# Antibody Fv replacements against a bacterial CHY-type domain-containing protein

The target is a bacterial CHY-type domain-containing protein: MSGAAEPAGGAEEPVGGAEDRGGGAADRVGGAEPVRVGDVVVHGVGVDAQTRCAHYAGPNDVLALLFRCCDRWYPCHACHAAVATHDAARWPVADGDAHALLCGRCGRTSTIDEYLGSYACARCGGAFNERCALHHDLYFE

The starting Fv, numbered sequentially along each chain, is: VH: EVQLVQSGAEVKKPGSSVKVSCKASGYTFTNYYIHWVRQAPGQGLEWIGEILVSASHTKYNQKFKDRATLTVDKSTSTAYMELSSLRSEDTAVYYCARANFGKSGDELDVWGQGTLVTVSS VL: DIQMTQSPSSVSASVGDRVTITCKASQSIGNLFAWYQQKPGKSPKLLIYKGDSLQSGVPSRFSDSGSGTDFTLTISSLQPEDFATYFCQQMSPKGYTFGGGTKVEIK

Modelled complex:
Amino acid sequence: MSGAAEPAGGAEEPVGGAEDRGGGAADRVGGAEPVRVGDVVVHGVGVDAQTRCAHYAGPNDVLALLFRCCDRWYPCHACHAAVATHDAARWPVADGDAHALLCGRCGRTSTIDEYLGSYACARCGGAFNERCALHHDLYFE
Amino acid sequence: EVQLVQSGAEVKKPGSSVKVSCKASGYTFTNYYIHWVRQAPGQGLEWIGEILVSASHTKYNQKFKDRATLTVDKSTSTAYMELSSLRSEDTAVYYCARANFGKSGDELDVWGQGTLVTVSS
Amino acid sequence: DIQMTQSPSSVSASVGDRVTITCKASQSIGNLFAWYQQKPGKSPKLLIYKGDSLQSGVPSRFSDSGSGTDFTLTISSLQPEDFATYFCQQMSPKGYTFGGGTKVEIK
Repeated sequence: MSGAAEPAGGAEEPVGGAEDRGGGAADRVGGAEPVRVGDVVVHGVGVDAQTRCAHYAGPNDVLALLFRCCDRWYPCHACHAAVATHDAARWPVADGDAHALLCGRCGRTSTIDEYLGSYACARCGGAFNERCALHHDLYFE
Repeated sequence: EVQLVQSGAEVKKPGSSVKVSCKASGYTFTNYYIHWVRQAPGQGLEWIGEILVSASHTKYNQKFKDRATLTVDKSTSTAYMELSSLRSEDTAVYYCARANFGKSGDELDVWGQGTLVTVSS
Repeated sequence: DIQMTQSPSSVSASVGDRVTITCKASQSIGNLFAWYQQKPGKSPKLLIYKGDSLQSGVPSRFSDSGSGTDFTLTISSLQPEDFATYFCQQMSPKGYTFGGGTKVEIK
């Protein structure tokens, strides 16, 4: 075993450092075991049955995204960065009809255009975290 | 203890560039944004831009887009802000500050001590 | 850009006074809002995040109210350490904007 850190699925990593606020990309260390949600498998760090993760664990953090670079679902950009061996690719503007958003409450997917028009699941009506709007540029052109 | 420690004050001539450093300690650097904010003497706060450390993904205030460059060095846990084509109105204290992602972390919760940049002929 | 209009620009007050500072956003911003305190010669310090939550270590005499476009910071009983400049801030996909600041001075 070499290097400063293991992949999320590896052994030997201690629990993370000091916390100064809860939630988000705070210093957490957790398992990378994939979780089935609806018809898909969600990858990431500390993923729960509603697609919360080590970085976003609030009541409305129940959204996961399909990453076109690898065709895998992750709860957030930081989960992809922690688990994947490649850089994230953003969805082009032309792909607005791609079913790339997963609701962790109902297990159904929505298109990028449906999601960008609302902060609620188009299928079950459940709310998503509205602050995700601040970070859409990480995922979509 | 979570800290952001910035490089020392600089005196620059108009037309030159400055590069301010911001060393992070006490937390996992790659889990956060670093933002840059400046404050001219006796004035309010002006946001320059942000960088997501893990991806080196940047976003800039349109006012600074053509002159500011934000970078990070993950191996030293250090963020940098470079401002080119300096003018006298760029005289200000420049702050770095961190923010988390999402629901509880988009605010600037830890600030560096500030770096005074003076632009004079 | 979302404009943040902060008032008053300054207030003279005595220890024990109730101080109220207001910010108005040019459009609705929900909970994408924060308050900061800055003492002379120091960097800003986060007071209230999400528009309603006290940062760790901030005294309970600080509170805010409002949503949408109109926000108010209240200091219920001013203490000597509260003489400072206060800034509101909005966050949006295009970036961050601060109010012009309110200097709270000893009378």

All structures and changes in binding described here come from computational prediction, not from laboratory measurement.

## VH N31S

VH Asn31, in CDR-H1, grazes target Ala25 and Ala26. If N31S is introduced, binding is predicted to stay about the same, and the starting design remains the reference. The pose shifts and serine only brushes target Ala5, suggesting that neither small polar residue contributes much.

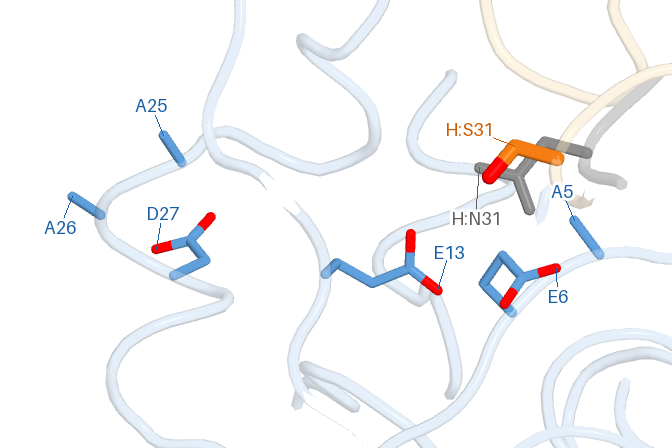
VH N31S, with the old side chain gray, the new one orange, and target residues including Ala5, Ala25 and Ala26 blue. In every panel, a dashed line is a polar contact in that particular model; the text follows the consensus of the predictions, so the two can differ.

## VH N31Y, A55L, D106L and VL M91N

VH Asp106 forms a salt bridge with target Arg131, hydrogen-bonds to target His135 and, like VL Met91, rests against target Leu134. VH Asn31 and Ala55 make only glancing contacts. The combined change seems to hurt predicted binding severely. No reliable pose emerges; losing the aspartate's polar bonds is a plausible cause, though it is not tested alone.

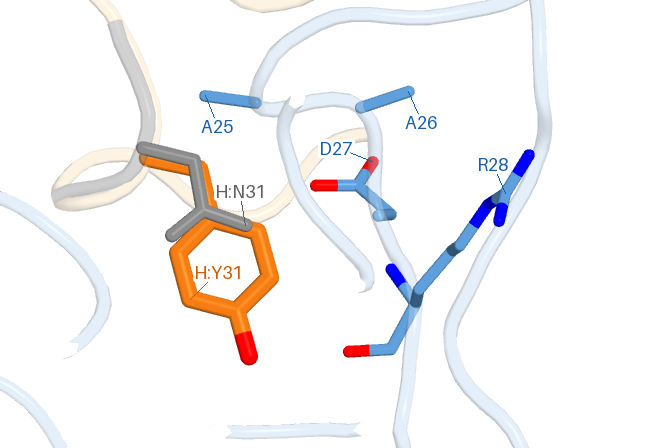
VH N31Y, overlaid on the reference pose near target Ala25, Ala26 and Asp27.

## VH Y33K, G105S and VL L32S, S92V

VH Tyr33 packs against and hydrogen-bonds to target His135, while VL Leu32 lies against target Arg131 and Leu134. VL Ser92 skims that leucine, and VH Gly105 has no stable contact. The mutant's predicted affinity is far lower than the reference's. It cannot be placed with confidence, possibly because two packing side chains are lost together.

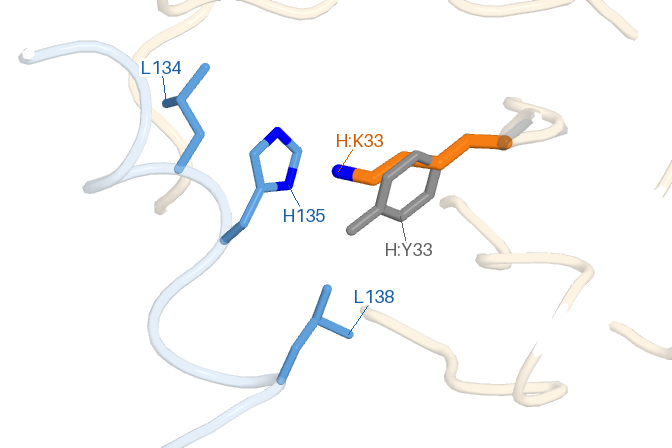
VH Y33K, overlaid on the reference pose near target Leu134, His135 and Leu138.

## VH E107R

VH Glu107, in CDR-H3, forms a salt bridge with target Arg131. Assessed for binding, the E107R mutant is predicted to hold the target much less strongly than the reference. Its pose is uncertain, but the reversed charge probably turns attraction into repulsion.

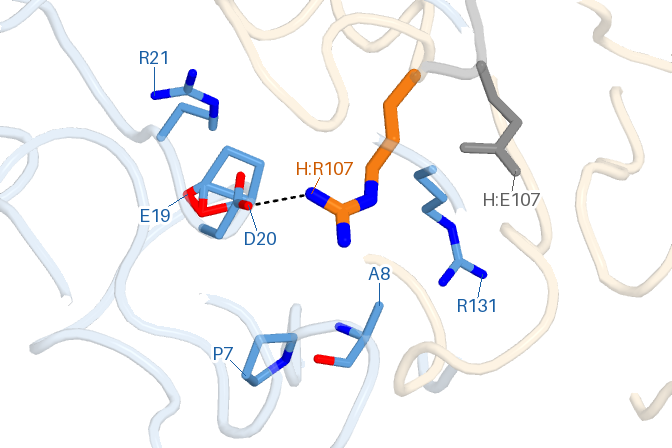
VH E107R with target residues including Asp20, Arg21 and Arg131.

## VL L32Q

VL Leu32, in CDR-L1, contacts target Arg131 and Leu134. Set against the reference, L32Q shows greatly inferior computed binding. No dependable pose results. A polar amide is presumably a poor partner for the target's leucine and the aliphatic stem of its arginine.

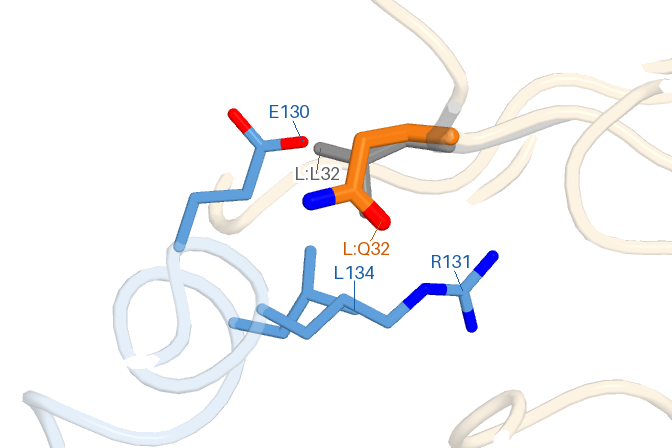
VL L32Q, overlaid on the reference pose near target Glu130, Arg131 and Leu134.

## VH Y33T

VH Tyr33, the CDR-H1 partner of target His135, is here replaced alone. If Y33T is introduced, binding is expected to weaken sharply. The complex is not modelled confidently. Threonine keeps a hydroxyl but, like the earlier lysine, lacks the ring that probably supplies packing and positions the hydrogen bond.

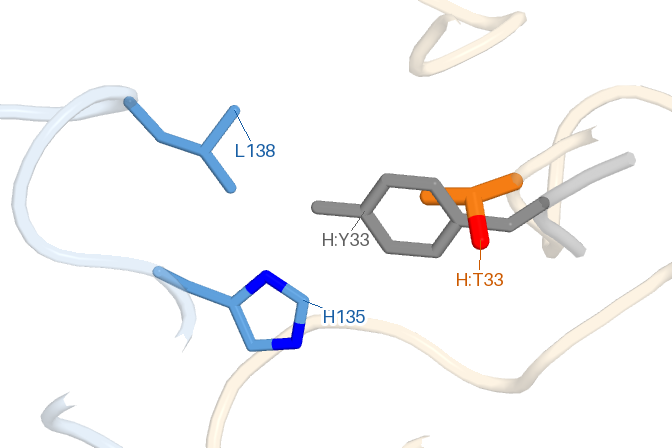
VH Y33T with target His135 and Leu138.

## VH Y32V, K103G, S104G, E107G

VH Lys103 rests on target Ala57 and Gly58, and VH Glu107 pairs with target Arg131; VH Tyr32 and Ser104 touch the target only lightly. The change seems to hurt modelled binding. In the shifted pose, target Arg131 loses its salt bridges to VH positions 106 and 107, bonding instead to VL Asp52 and the VH Gly104 backbone. These new partners may compensate only in part.

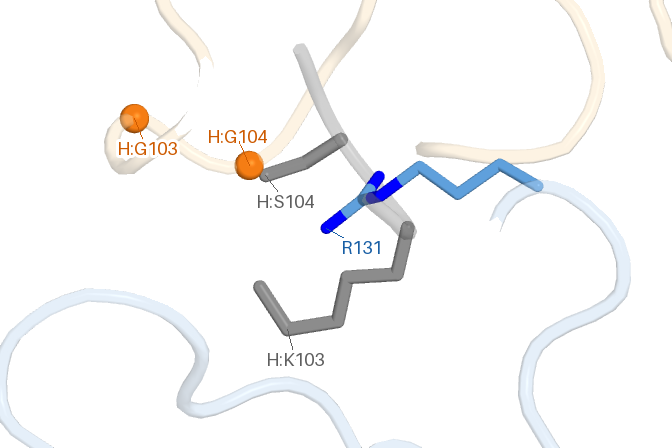
VH K103G and S104G near target Arg131, with the reference overlaid on the new pose.

## VH S54Y

VH Ser54, in CDR-H2, just reaches target Ala81. Compared with the reference, the S54Y mutant's predicted affinity is far higher, and it becomes the new reference. The tyrosine packs against target His77, Ala78 and Ala81, and hydrogen-bonds to that histidine and the Ala78 backbone. Its ring likely covers helical surface beyond the reach of serine. As the pose adjusts, the VH Gly105 backbone also gains a hydrogen bond to target Arg131.

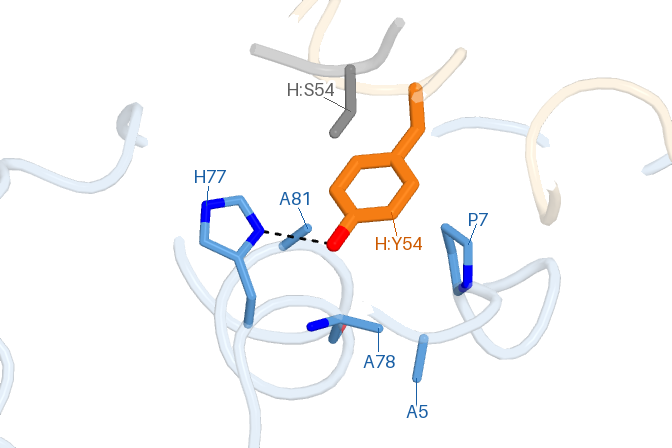
VH S54Y with target residues including His77, Ala78 and Ala81.

## VH G105D and VL P93L

VH Gly105 bonds through its backbone to target Arg131, and VL Pro93 sits against target Ala133. The double mutant is predicted to bind about as strongly as the reference, which is retained. VH Asp105 forms a salt bridge with target Arg21, and VL Leu93 meets target His136 and Asp137. These contacts may merely offset those they replace.

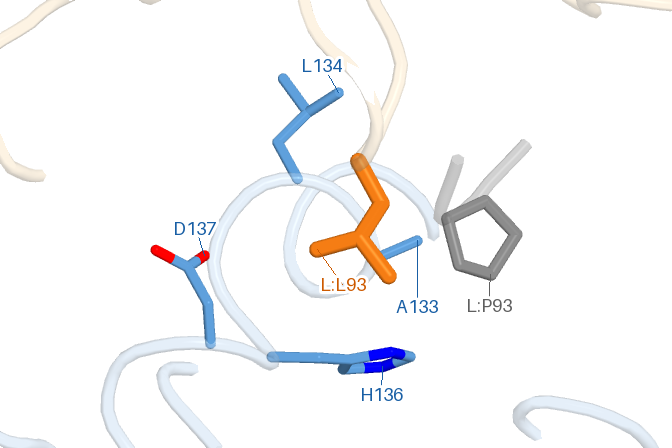
VL P93L with target Ala133, Leu134, His136 and Asp137.

## VH K103R, S104G, E107G and VL F33L

In the current reference, VH Lys103 and Ser104 have no persistent contacts, while VH Glu107 pairs with target Arg131 and VL Phe33 grazes it. Set against that design, the mutant shows far inferior predicted binding. Its pose is unresolved. Loss of the glutamate is the likeliest explanation, consistent with both earlier mutants lacking it.

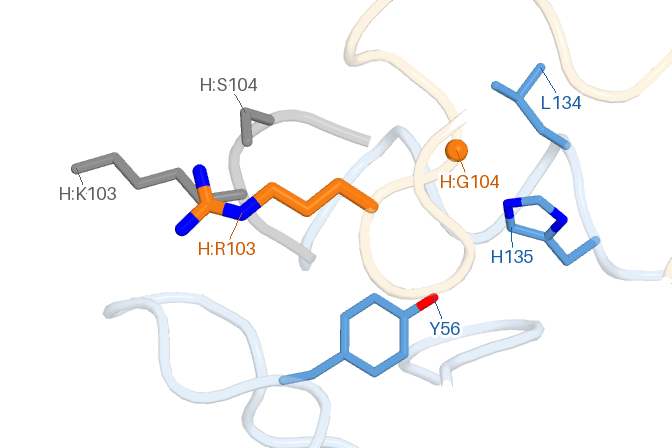
VH K103R and S104G, overlaid on the reference pose near target Tyr56, Leu134 and His135.

## VH V53Y, A55V

VH Val53 makes no lasting contact, and VH Ala55 brushes target His77. If both replacements are introduced, binding is predicted to weaken. VH Val55 packs against the histidine, but VH Tyr53 finds no partner. The pose shifts, separating VH Phe101 from target Tyr56 and breaking the VH Gly105 bond to target Arg131, so added bulk here may unsettle CDR-H3.

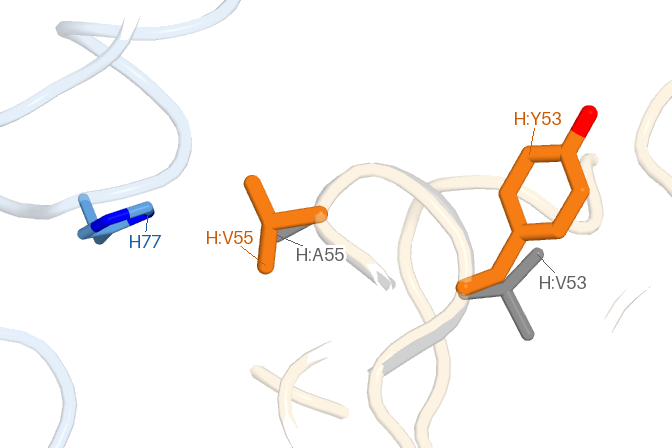
VH A55V and V53Y with target His77.

## VH H57R, G102I and VL G30H, P93Y

VH His57 lies against target Asp137 and Leu138, hydrogen-bonding to the former, and VL Pro93 contacts target Ala133. VH Gly102 skims target His55 and Tyr56, as VL Gly30 does target Glu130. The change seems to hurt computed binding badly. No trustworthy pose is obtained. Arginine may fit the VH His57 site poorly despite the nearby acid, but the four effects cannot be separated.

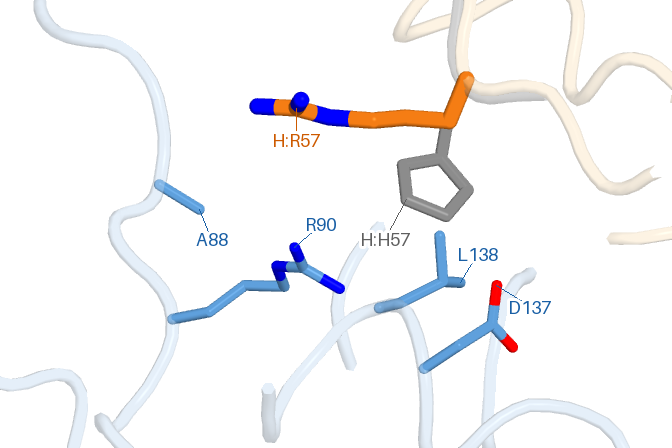
VH H57R, overlaid on the reference pose near target Arg90, Asp137 and Leu138.

## VH G102I and VL G30L

The same two glycines, both at the edge of contact, are now the only residues replaced. The mutant's predicted affinity is higher, and it becomes the reference. VH Ile102 packs against target His55. In the shifted pose, VH Phe101 hydrogen-bonds through its backbone to target Tyr56, and VH Ser104 bonds to target Asn129 and Arg131, while VH Gly105 loses its bond. VL Leu30 has no stable contact, so a reseated CDR-H3 may explain the gain, although neither replacement is isolated.

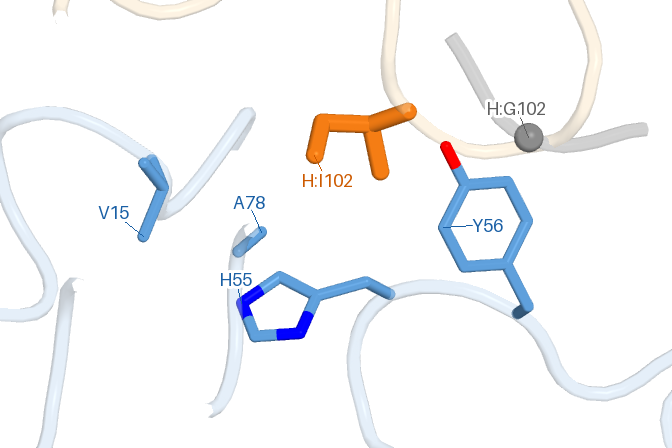
VH G102I near target His55 and Tyr56, with the previous reference overlaid on the new pose.

## VH N100L, I102G, K103Y, S104G

VH Asn100 grazes target Asp20, and VH Ile102 contacts target His55. VH Lys103 bonds to the backbones of target Gly23 and His55, and VH Ser104 to target Asn129 and Arg131. This mutant is predicted to bind more strongly than the reference and takes its place.

VH Tyr103 keeps the backbone bond to target His55 and packs across target Tyr56, Gly58 and Pro59. The backbones of VH Gly102 and Gly105 bond to target Tyr56 and Arg131, respectively, while VH Leu100 and Gly104 make only faint contacts. The flanking glycines may let the ring settle on the target loop, but the gain belongs to the set as a whole.

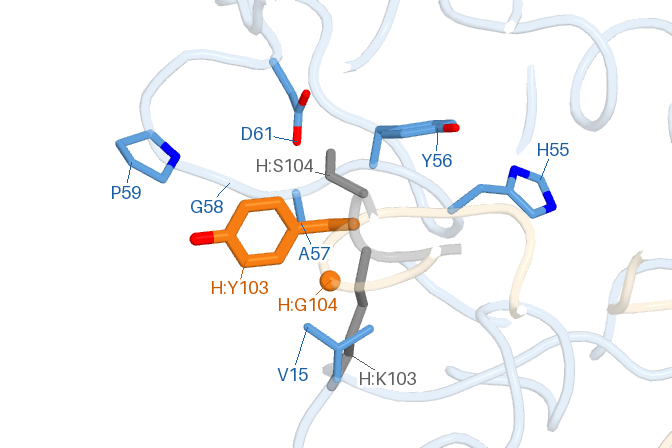
VH K103Y and S104G with target residues including His55, Tyr56, Gly58 and Pro59.

## VH Y33L, H57R, K59F, Y103L

VH Tyr33 engages target His135, VH His57 and Lys59 share target Asp137, and VH Tyr103 covers the loop around target Tyr56. The lysine also bonds to the target Leu134 backbone. Set against the reference, the mutant's modelled binding is far inferior. No pose is reliable, plausibly because several hydrogen bonds and a salt bridge are removed at once.

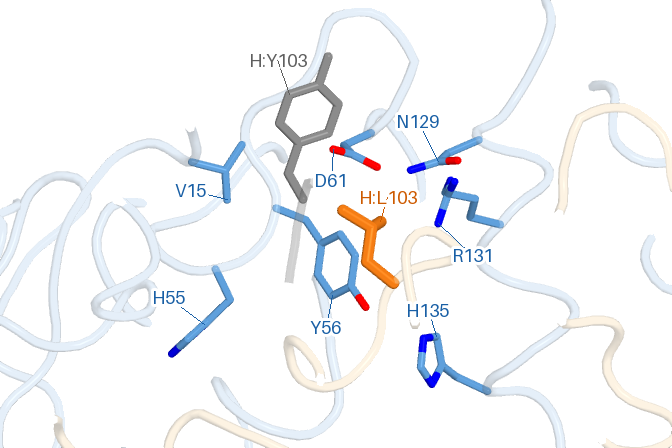
VH Y103L, overlaid on the reference pose near target His55, Tyr56 and Asp61.

## VH Y103V, G104M, G105Y and VL K50D

VH Tyr103 lies on target Tyr56, Gly58 and Pro59, and VH Gly104 brushes target Val15. VH Gly105 bonds to target Arg131, which VL Lys50 grazes. If these replacements are introduced, binding is expected to weaken, so the reference stands. VH Val103 and Met104 contact target Tyr56, while VH Tyr105 packs against target Arg131 and VL Asp50 forms a salt bridge with it. These gains apparently fail to repay the lost coverage of the loop and the lost contact between VH Phe101 and target His135.

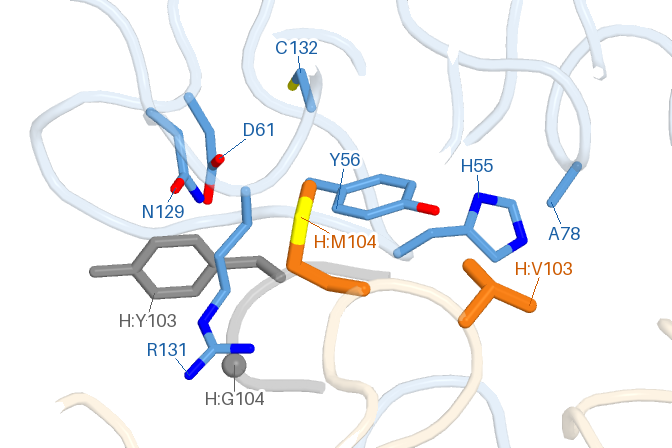
VH Y103V and G104M near target His55 and Tyr56, with the reference overlaid on the new pose.

## VH S54Y, N100L, K103Y, S104G and VL G30L combined

The best design carries these five replacements, with VH position 102 back at glycine, and is predicted to bind far better than the start through a confidently modelled interface: VH: EVQLVQSGAEVKKPGSSVKVSCKASGYTFTNYYIHWVRQAPGQGLEWIGEILVYASHTKYNQKFKDRATLTVDKSTSTAYMELSSLRSEDTAVYYCARALFGYGGDELDVWGQGTLVTVSS VL: DIQMTQSPSSVSASVGDRVTITCKASQSILNLFAWYQQKPGKSPKLLIYKGDSLQSGVPSRFSDSGSGTDFTLTISSLQPEDFATYFCQQMSPKGYTFGGGTKVEIK

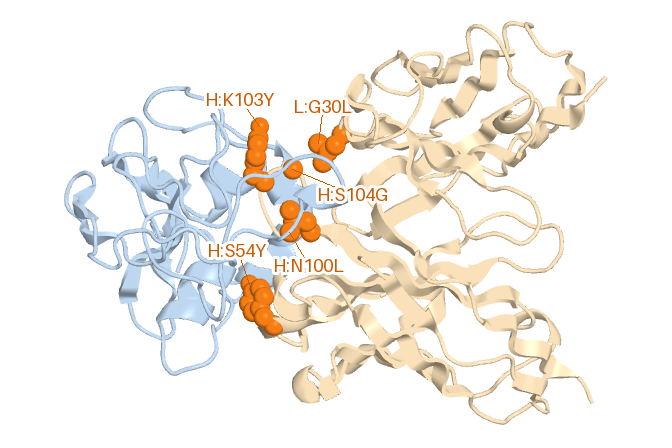
The final complex, with the target pale blue, the binder pale orange and side chains that differ from the start as orange spheres.

The predictions favor aromatic rings at the main packing sites: VH Tyr33 on target His135, VH Tyr54 on target His77, Ala78 and Ala81, and VH Phe101 and Tyr103 around target Tyr56. They favor acidic VH Asp106 and Glu107 facing target Arg131, with VH His57 and Lys59 facing target Asp137. Nonpolar VL Leu32 and Met91 suit the surface formed by target Arg131 and Leu134.

They most clearly disfavor a short side chain at VH 33, a positive charge at VH 107 and a polar residue at VL 32. Combined mutants also argue, less directly, against disturbing VH 57, 59 and 106 or enlarging VH 53 and 55 together.